The starting design is a nanobody of 116 residues, posed against a DUF4286 domain-containing protein from the bacterium Apibacter. Every structure here was modelled, and whether a mutation helped, hurt or left binding unchanged was likewise judged by computation, never by experiment. Residues are numbered straight along each chain, not by an antibody scheme.

Target sequence: MIIYSESFHVEYLVEKEWMIWVKNTLIPEIYKVQKFTKVIFSKVISHTDESGCTYSLQYYTNSKKDLEDYYNNHSDKFARLLFDKFGTKILSFKTELELIESFEF

Starting design: EVQLVESGGGQVETGGSLRLSCQASGSISSLDQLAWFRQRPGKEREFVATIERLYGSTTYGSSVKGRFTISRDNAKSTVYLQMNSLKPEDTAVYYCYAQRGFRPSWGQGTQVTVSS

The predicted pose of the binder on its target:
Amino acid sequence: MIIYSESFHVEYLVEKEWMIWVKNTLIPEIYKVQKFTKVIFSKVISHTDESGCTYSLQYYTNSKKDLEDYYNNHSDKFARLLFDKFGTKILSFKTELELIESFEF
Amino acid sequence: EVQLVESGGGQVETGGSLRLSCQASGSISSLDQLAWFRQRPGKEREFVATIERLYGSTTYGSSVKGRFTISRDNAKSTVYLQMNSLKPEDTAVYYCYAQRGFRPSWGQGTQVTVSS
Repeated sequence: MIIYSESFHVEYLVEKEWMIWVKNTLIPEIYKVQKFTKVIFSKVISHTDESGCTYSLQYYTNSKKDLEDYYNNHSDKFARLLFDKFGTKILSFKTELELIESFEF
Repeated sequence: EVQLVESGGGQVETGGSLRLSCQASGSISSLDQLAWFRQRPGKEREFVATIERLYGSTTYGSSVKGRFTISRDNAKSTVYLQMNSLKPEDTAVYYCYAQRGFRPSWGQGTQVTVSS
């Protein structure tokens, strides 16, 4: 299980528009890719600044191979849409995590 | 902080080619984003191309896809933009872009002029 985690700094001026785009465009299109089994969308509450808020999207996929296939065949559409629509008013970076174990309490 | 210096700009006729280079002050293999942007006369700065850190996959703006190619050489800490089939509307200042976390860095820009 691989967790593809993407962190976003979203300027306040575009936050509302970006949230609508995430829910109504990005997530439905990610579902159609059929490489991910779960997506968690979260707001980071510990690191805000005067220019914007930070958000997290965590995509669950079964393997490195599925993630590599996503990058090679699908991700360019979403990256292009993000850059074309928002430019640098939204900054993002990615972390790829291998799930070692989950514990329920 | 990443310092970025572009080179390779200049004047070329329609249909011609240019290769831009961007020299980074440190390793580019750990940077979260590497990209090219441009600012056409009277326009806002717009996305041109980016190259993904982990697998090297590329993304292009719709106006340049099929004509431009972004690449990198990690050993030389250099990002490239190969521009083919140039058109007058490609005339712009081209900016190298890098990002570490949420900290962006911009080059000073290099002028590309495509004459008809």

In the model, the nanobody lay across a patch built from one face of a target helix and the edge of a neighboring strand. Its third loop reached deepest: binder Phe102 sat among the target's Ser7, Phe8, His9, Thr54, Leu91 and Phe93, while Gln99 packed against Leu91 and hydrogen-bonded to the backbone of Ser92. The second loop covered the helix, with Tyr55 on target Glu68 and Tyr71, and Thr59 on Asp76, Ala79 and Arg80. Framework residues Phe37 and Phe47 and second-loop Thr50 met target Phe83. From the framework, Lys65 formed a salt bridge with target Asp76. In each round below, mutations were made to the best design so far, called the reference, and the result was compared with it.

The first round combined Ser29Glu in the first loop with Gly101Leu in the third. Ser29 had no steady contact with the target, and Gly101 only grazed target Phe93. The double mutant ranked higher and became the reference. Leu101 now packed against Phe93, while Glu29 still touched nothing. Elsewhere, binder Tyr55 gained a hydrogen bond to target Glu96, though Lys65 lost its salt bridge with Asp76. The larger greasy side chain beside Phe93 probably helped, but the two mutations were not separated.

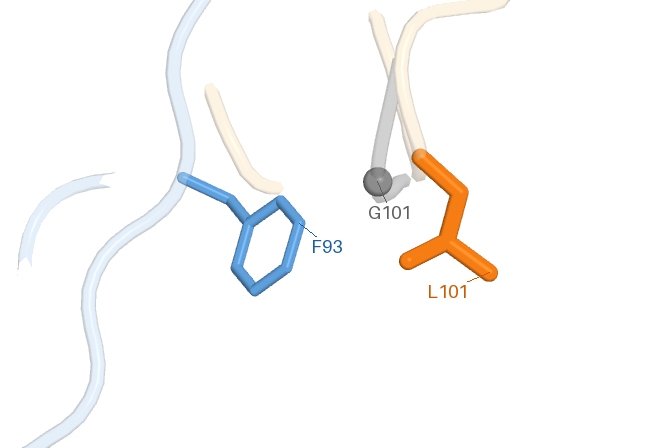
Gly101Leu beside the target's Phe93, with the old side chain in gray, the new one in orange and the target's residues in blue. The close-ups each come from a single predicted structure, whose polar contacts are dashed; some don't hold up in repeat predictions, and the text doesn't count them.

Next came Thr50Pro and Thr59Ala, both in the second loop. Thr50 packed on target Phe83, and Thr59 on Asp76, Ala79 and Arg80. The pair was inferior by a wide margin, so the reference stayed. Pro50 had no steady contact, and Ala59 kept only Asp76. The simplest inference is lost contact along the helix, with the blame unassigned between the two.

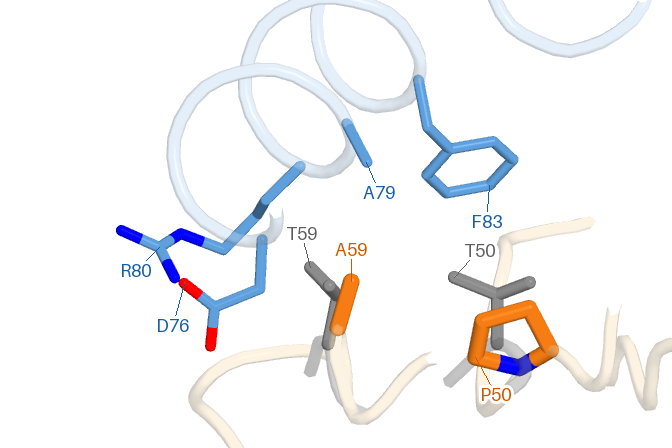
Thr50Pro and Thr59Ala near the target's Phe83, Asp76, Ala79 and Arg80.

Tyr55Ile and Thr58Leu followed. In the reference, Tyr55 packed on target Glu68, Tyr71 and Glu96 and hydrogen-bonded to Glu96; Thr58 had only a marginal contact with Asp76. By the score, this variant was worse, and it was set aside. Ile55 held on to Tyr71 alone, whereas Leu58 was as marginal as the threonine before it. Isoleucine has neither an aromatic ring nor a hydroxyl, which may explain much of the loss.

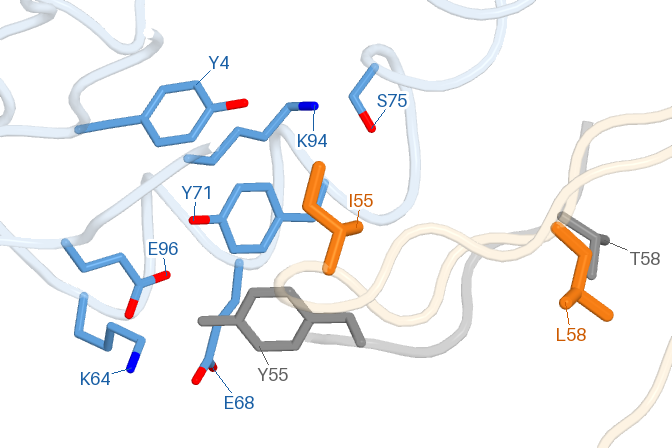
Tyr55Ile and Thr58Leu, with the target's Tyr71, Glu68, Glu96 and neighboring residues.

The third loop then received Phe102Leu and Pro104Ser. Phe102 filled the site lined by target Ser7, Phe8, His9, Thr54, Leu91, Ser92 and Phe93, and Pro104 packed on Leu91. The modelled interaction became far weaker, and the reference was kept. No reliable placement emerged for the variant, so there are no new contacts to read. Leucine's lack of an aromatic ring is one plausible cause, but Pro104Ser changed at the same time.

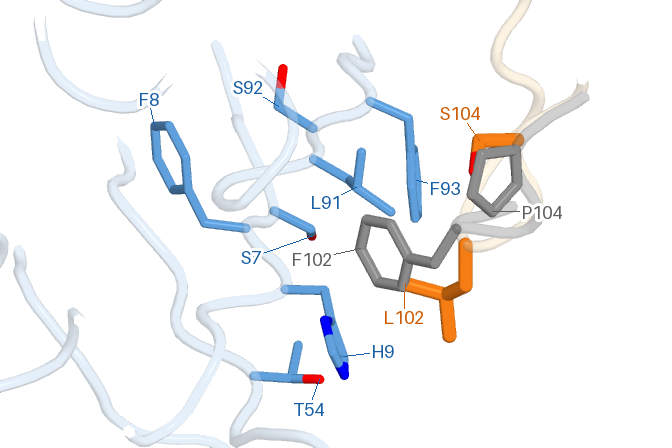
Phe102Leu and Pro104Ser, laid onto the earlier design's pose, among the target's Phe8, His9, Leu91 and Phe93.

Gln33Glu, in the first loop, was paired with Gly56Ser in the second. Gln33 hydrogen-bonded to the side chain of target Ser92; Gly56 touched nothing steadily. This version was superior by the score and took over as the reference. Glu33 kept the bond to the Ser92 side chain and added one to that residue's backbone, while Ser56 remained without contact. The extra hydrogen bond is a reasonable explanation, though Ser56 cannot be excluded as a contributor.

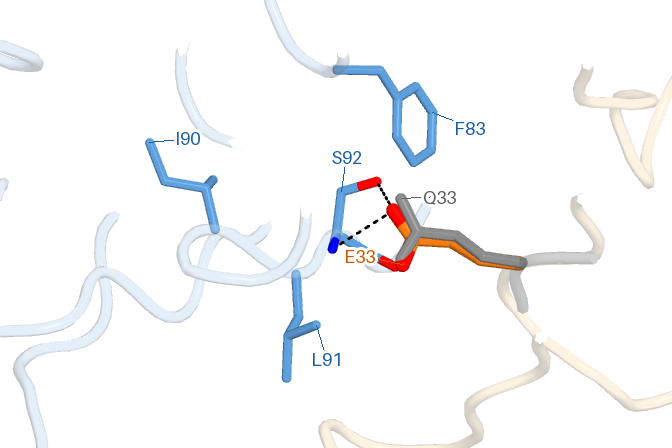
Gln33Glu near the target's Ser92, with Phe83, Ile90 and Leu91 also drawn.

Glu52Ile and Phe102Leu were tried together. Glu52, in the second loop, packed on target Tyr71 and formed a salt bridge with Lys94; Phe102 occupied the same strand-side site as before. The result ranked far lower and was not carried forward. Again the model gave no trustworthy arrangement. Isoleucine cannot pair with a lysine's charge, so a lost salt bridge may have contributed, alongside whatever Leu102 cost.

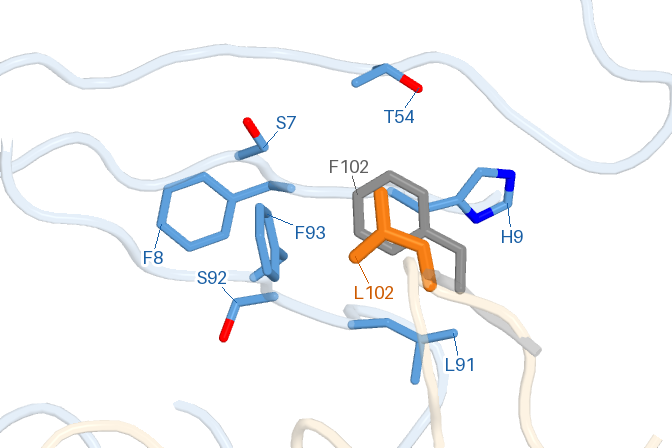
Phe102Leu at the site formed by the target's Phe8, His9, Thr54, Leu91 and Phe93.

Another round joined Thr50Met to Gln99Trp. Thr50 lay against target Phe83, and Gln99 combined packing on Leu91 with a hydrogen bond to the Ser92 backbone. Together the mutations were expected to hurt binding badly, and the reference stood. Neither new side chain could be placed with confidence. Both are much larger than the residues they replaced, and crowding is a possible reason, but the model shows no contacts to confirm it.

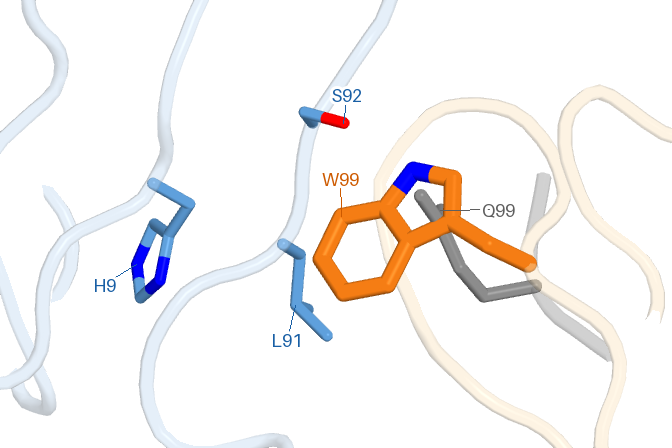
Gln99Trp, laid onto the earlier design's pose, near the target's His9, Leu91 and Ser92.

Tyr55Glu and Phe102Asn replaced two aromatic residues at once: Tyr55, on target Glu68, Tyr71 and Glu96, and Phe102, at its site around Leu91 and Phe93. The variant fell far below the reference, which was retained. Its pose was not dependable. Exchanging two large rings for polar side chains probably removed much of the packing, although the shares of the two losses are unknown.

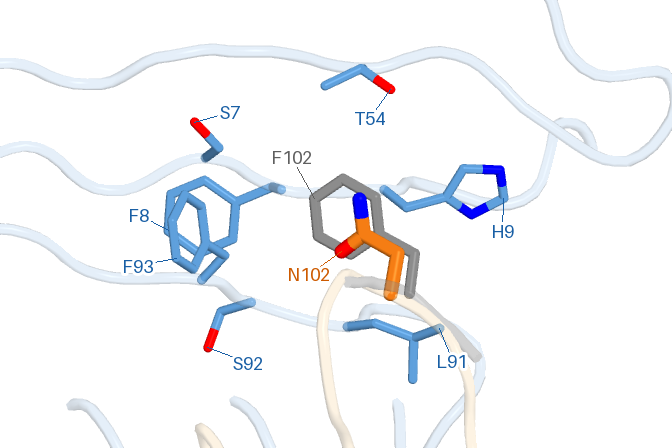
Phe102Asn, laid onto the earlier design's pose, among the target's Phe8, His9, Leu91 and Phe93.

Ser30Ile and Leu31Phe lay side by side in the first loop, and neither original residue had a steady contact with the target. The computed interaction was much weaker, leaving the reference in place. The new residues made no contact either, yet Glu33 lost its bond to the Ser92 backbone, and Glu52 and Ser57 lost their contacts with Tyr71. Perhaps the bulkier side chains disturbed the loop, but the contacts do not show how.

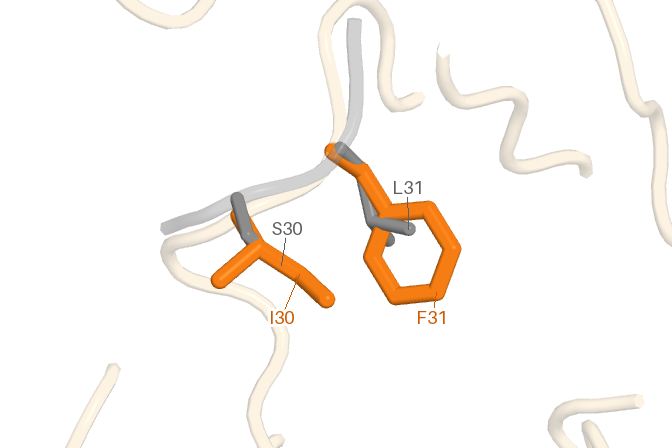
Ser30Ile and Leu31Phe in the binder's first loop, with no target residue close enough to be drawn.

Glu52Asn was combined with Thr59Val. Glu52 held its salt bridge to target Lys94 and its packing on Tyr71; Thr59 rested on Asp76, Ala79 and Arg80. The pair ranked lower, and the reference did not change. Val59 preserved all three of its contacts, but Asn52 made none, and Ser57 lost its hydrogen bond to the Tyr71 backbone. That pattern points toward position 52, where the negative charge facing a lysine was gone.

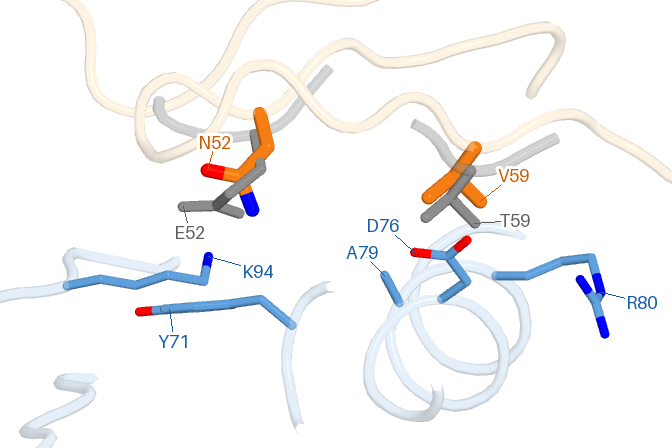
Glu52Asn and Thr59Val near the target's Lys94, Tyr71, Asp76, Ala79 and Arg80.

Two more second-loop mutations, Leu54His and Ser57Leu, were made together. Leu54 packed on target Tyr71 and Glu96, and the side chain of Ser57 hydrogen-bonded to the Tyr71 backbone. The score placed the variant below the reference, so it was dropped. Leu57 gained packing on Tyr71, but His54 lost steady contact altogether, and Glu52 no longer packed on Tyr71. The more polar histidine may have cost more than Leu57 gained.

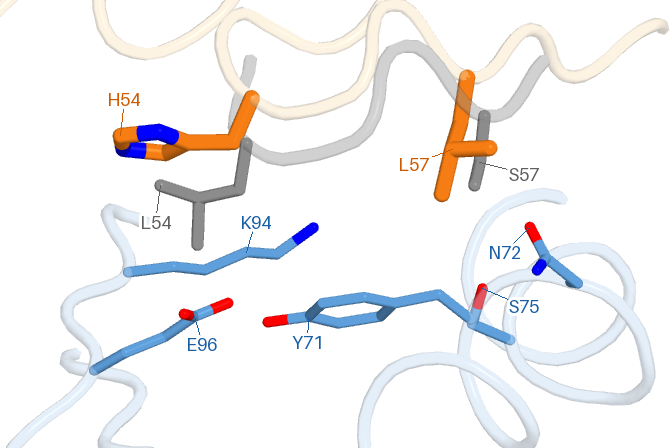
Leu54His and Ser57Leu near the target's Tyr71, Asn72, Ser75, Lys94 and Glu96.

Ser30Ile returned, this time with Arg53Lys. Ser30 had no steady contact; Arg53 hydrogen-bonded to the backbone of target Lys94. Predicted binding was about the same, and the reference was kept. Ile30 and Lys53 both lacked steady contacts, and Tyr55 no longer packed on Glu96. The Arg53 hydrogen bond therefore seemed to contribute little, unless Ile30 masked its loss.

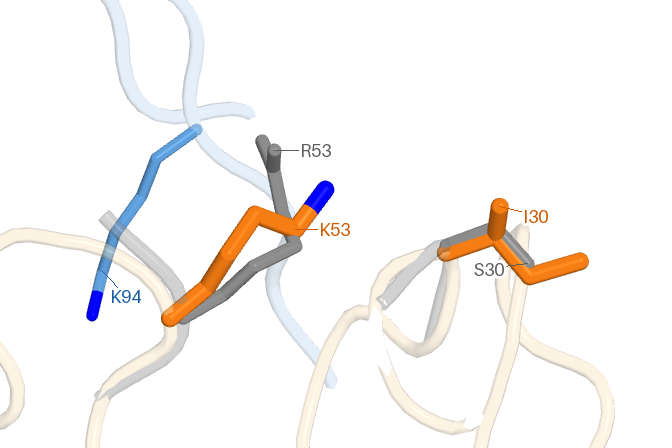
Ser30Ile and Arg53Lys, with the target's Lys94.

Asp32Leu and Tyr55Trp spanned the first and second loops. Asp32 packed on target Phe93, and Tyr55 on Glu68, Tyr71 and Glu96, with its hydrogen bond to Glu96. This combination was far inferior and was abandoned. It, too, lacked a credible pose. Tryptophan keeps an aromatic surface but is bulkier than tyrosine, so poor fit is possible; Asp32Leu could equally be responsible.

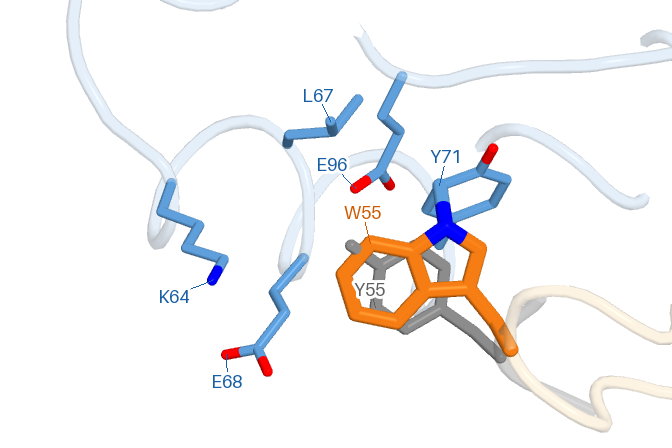
Tyr55Trp near the target's Lys64, Leu67, Glu68, Tyr71 and Glu96.

Glu33Arg was set beside Leu101Gly, which restored the starting residue at position 101. Glu33 hydrogen-bonded to both the backbone and side chain of target Ser92, and Leu101 packed on Phe93. The score hardly moved, and the reference was retained. Arg33 kept both bonds and packed on Phe83, but its positive charge sat close to that of Lys94; Gly101 merely brushed Phe93. Gains and losses may have offset one another, which leaves the separate worth of Leu101 uncertain.

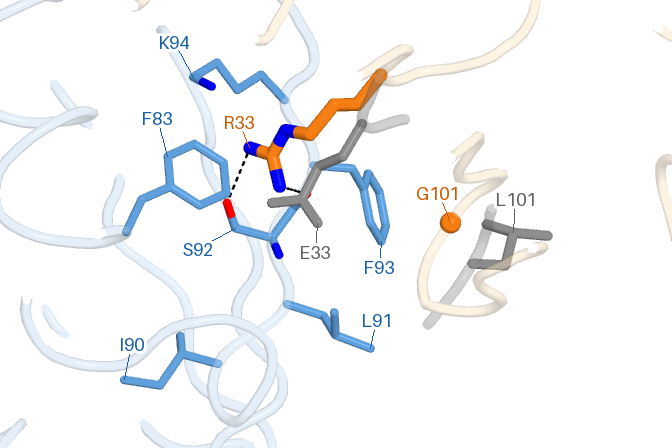
Glu33Arg and Leu101Gly near the target's Ser92, Phe93, Phe83 and Lys94.

Position 33 changed again in Glu33Gln, now with Ser57Arg. Glu33 held its two hydrogen bonds to target Ser92, and Ser57 its bond to the Tyr71 backbone. The variant was expected to bind much less well, and the reference stayed. Gln33 barely met Phe83 and Ser92. Arg57 kept the old bond, packed on Tyr71 and added a hydrogen bond to Ser75, yet these contacts did not rescue the design. The weakened hold on Ser92 offers a partial explanation at best.

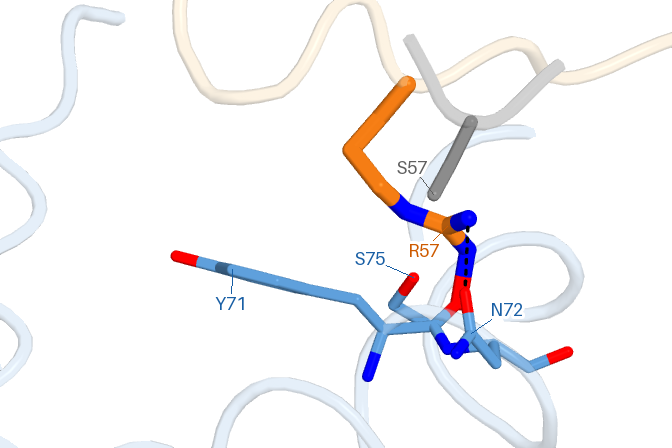
Ser57Arg near the target's Tyr71, Asn72 and Ser75.

Arg53Lys then reappeared with Ser57Ile. Both original side chains hydrogen-bonded to target backbone, Arg53 at Lys94 and Ser57 at Tyr71. The modelled interaction grew stronger, and this double mutant became the reference. Lys53 made no steady contact, while Ile57 packed on Tyr71. Since Arg53Lys had been nearly neutral beside Ser30Ile, the greasy contact from Ile57 is the likelier source of the gain, though not a proven one.

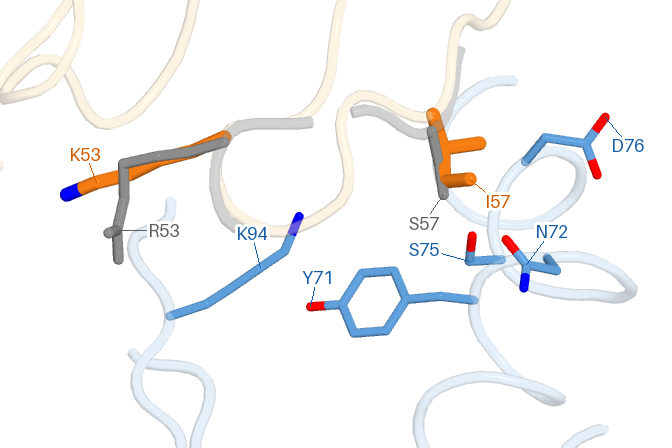
Arg53Lys and Ser57Ile near the target's Lys94, Tyr71, Asn72, Ser75 and Asp76.

Leu101Arg and Phe102Tyr altered neighbors in the third loop. Leu101 packed on target Phe93, and Phe102 on the surface from Ser7 to His9, together with Thr54 and Leu91 to Phe93. The pair ranked far lower, and the reference survived. No firm pose was obtained. Tyrosine keeps the ring but adds a polar hydroxyl, and arginine brings a charge; either may suit this largely greasy site poorly.

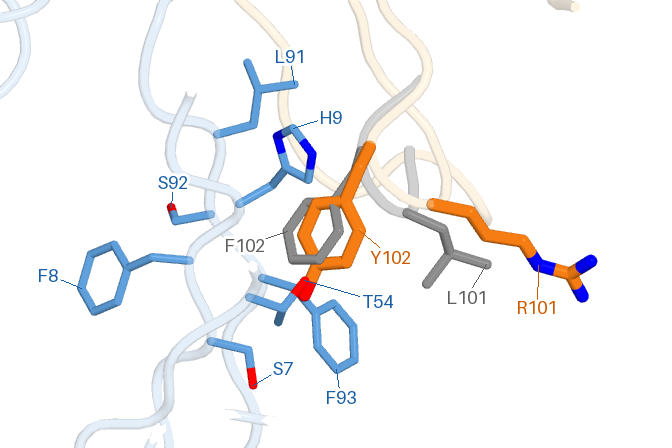
Leu101Arg and Phe102Tyr near the target's Phe8, His9, Leu91 and Phe93.

The best design overall was therefore the one carrying Ser29Glu, Gln33Glu, Arg53Lys, Gly56Ser, Ser57Ile and Gly101Leu. It ranked far above the starting nanobody, with a confident predicted interface.

Best design: EVQLVESGGGQVETGGSLRLSCQASGSIESLDELAWFRQRPGKEREFVATIEKLYSITTYGSSVKGRFTISRDNAKSTVYLQMNSLKPEDTAVYYCYAQRLFRPSWGQGTQVTVSS

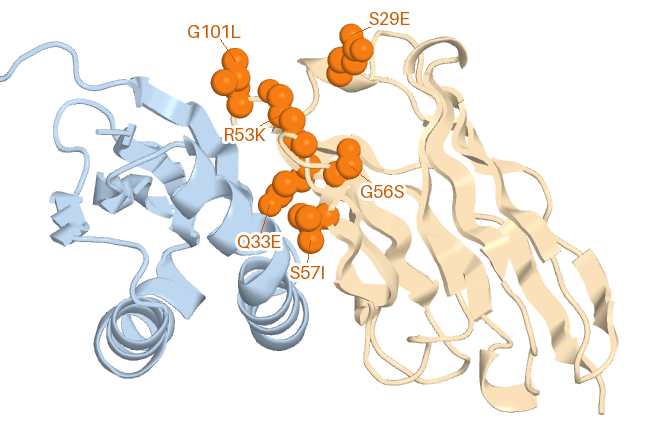
The whole complex, with the target in pale blue, the binder in pale orange and the side chains that differ from the starting design as orange spheres.

What this target wants, so far as the predictions show, is an aromatic anchor on its strand side and close, varied contact along its helix. Phenylalanine was favored at binder position 102, against target Phe8, His9, Leu91 and Phe93. Leucine, asparagine and tyrosine all accompanied large losses there, always with a second mutation, but with a different partner each time. At position 55, the predictions favored tyrosine, which joined ring packing on Tyr71 with a hydrogen bond to Glu96; isoleucine, glutamate and tryptophan all appeared in weaker variants.

Around these anchors, the requirements were more specific. Glutamate suited position 33 beside Ser92, though arginine came out level when paired with Leu101Gly. An acid at position 52 looked useful near Lys94, but its salt bridge was not among the contacts of the best design, where Glu52 packed on Tyr71. At position 57, isoleucine against Tyr71 appeared in the winning pair, whereas leucine and arginine sat in losing ones, so touching Tyr71 was not enough by itself. Leucine at 54, threonine at 50 and 59, and glutamine at 99 are best kept, with the caution that none was tested alone.

The predictions advise against removing the ring at 102, shrinking or greatly enlarging the side chains that face the helix and strand, and adding bulk to the first loop at 31. They also warn against counting contacts as if all were equal: losing the hydrogen bond from Arg53 appeared tolerable, while the added contacts of Arg57 did not save its variant. Leucine at 101 is a reasonable choice against Phe93, but its own contribution remains unsettled.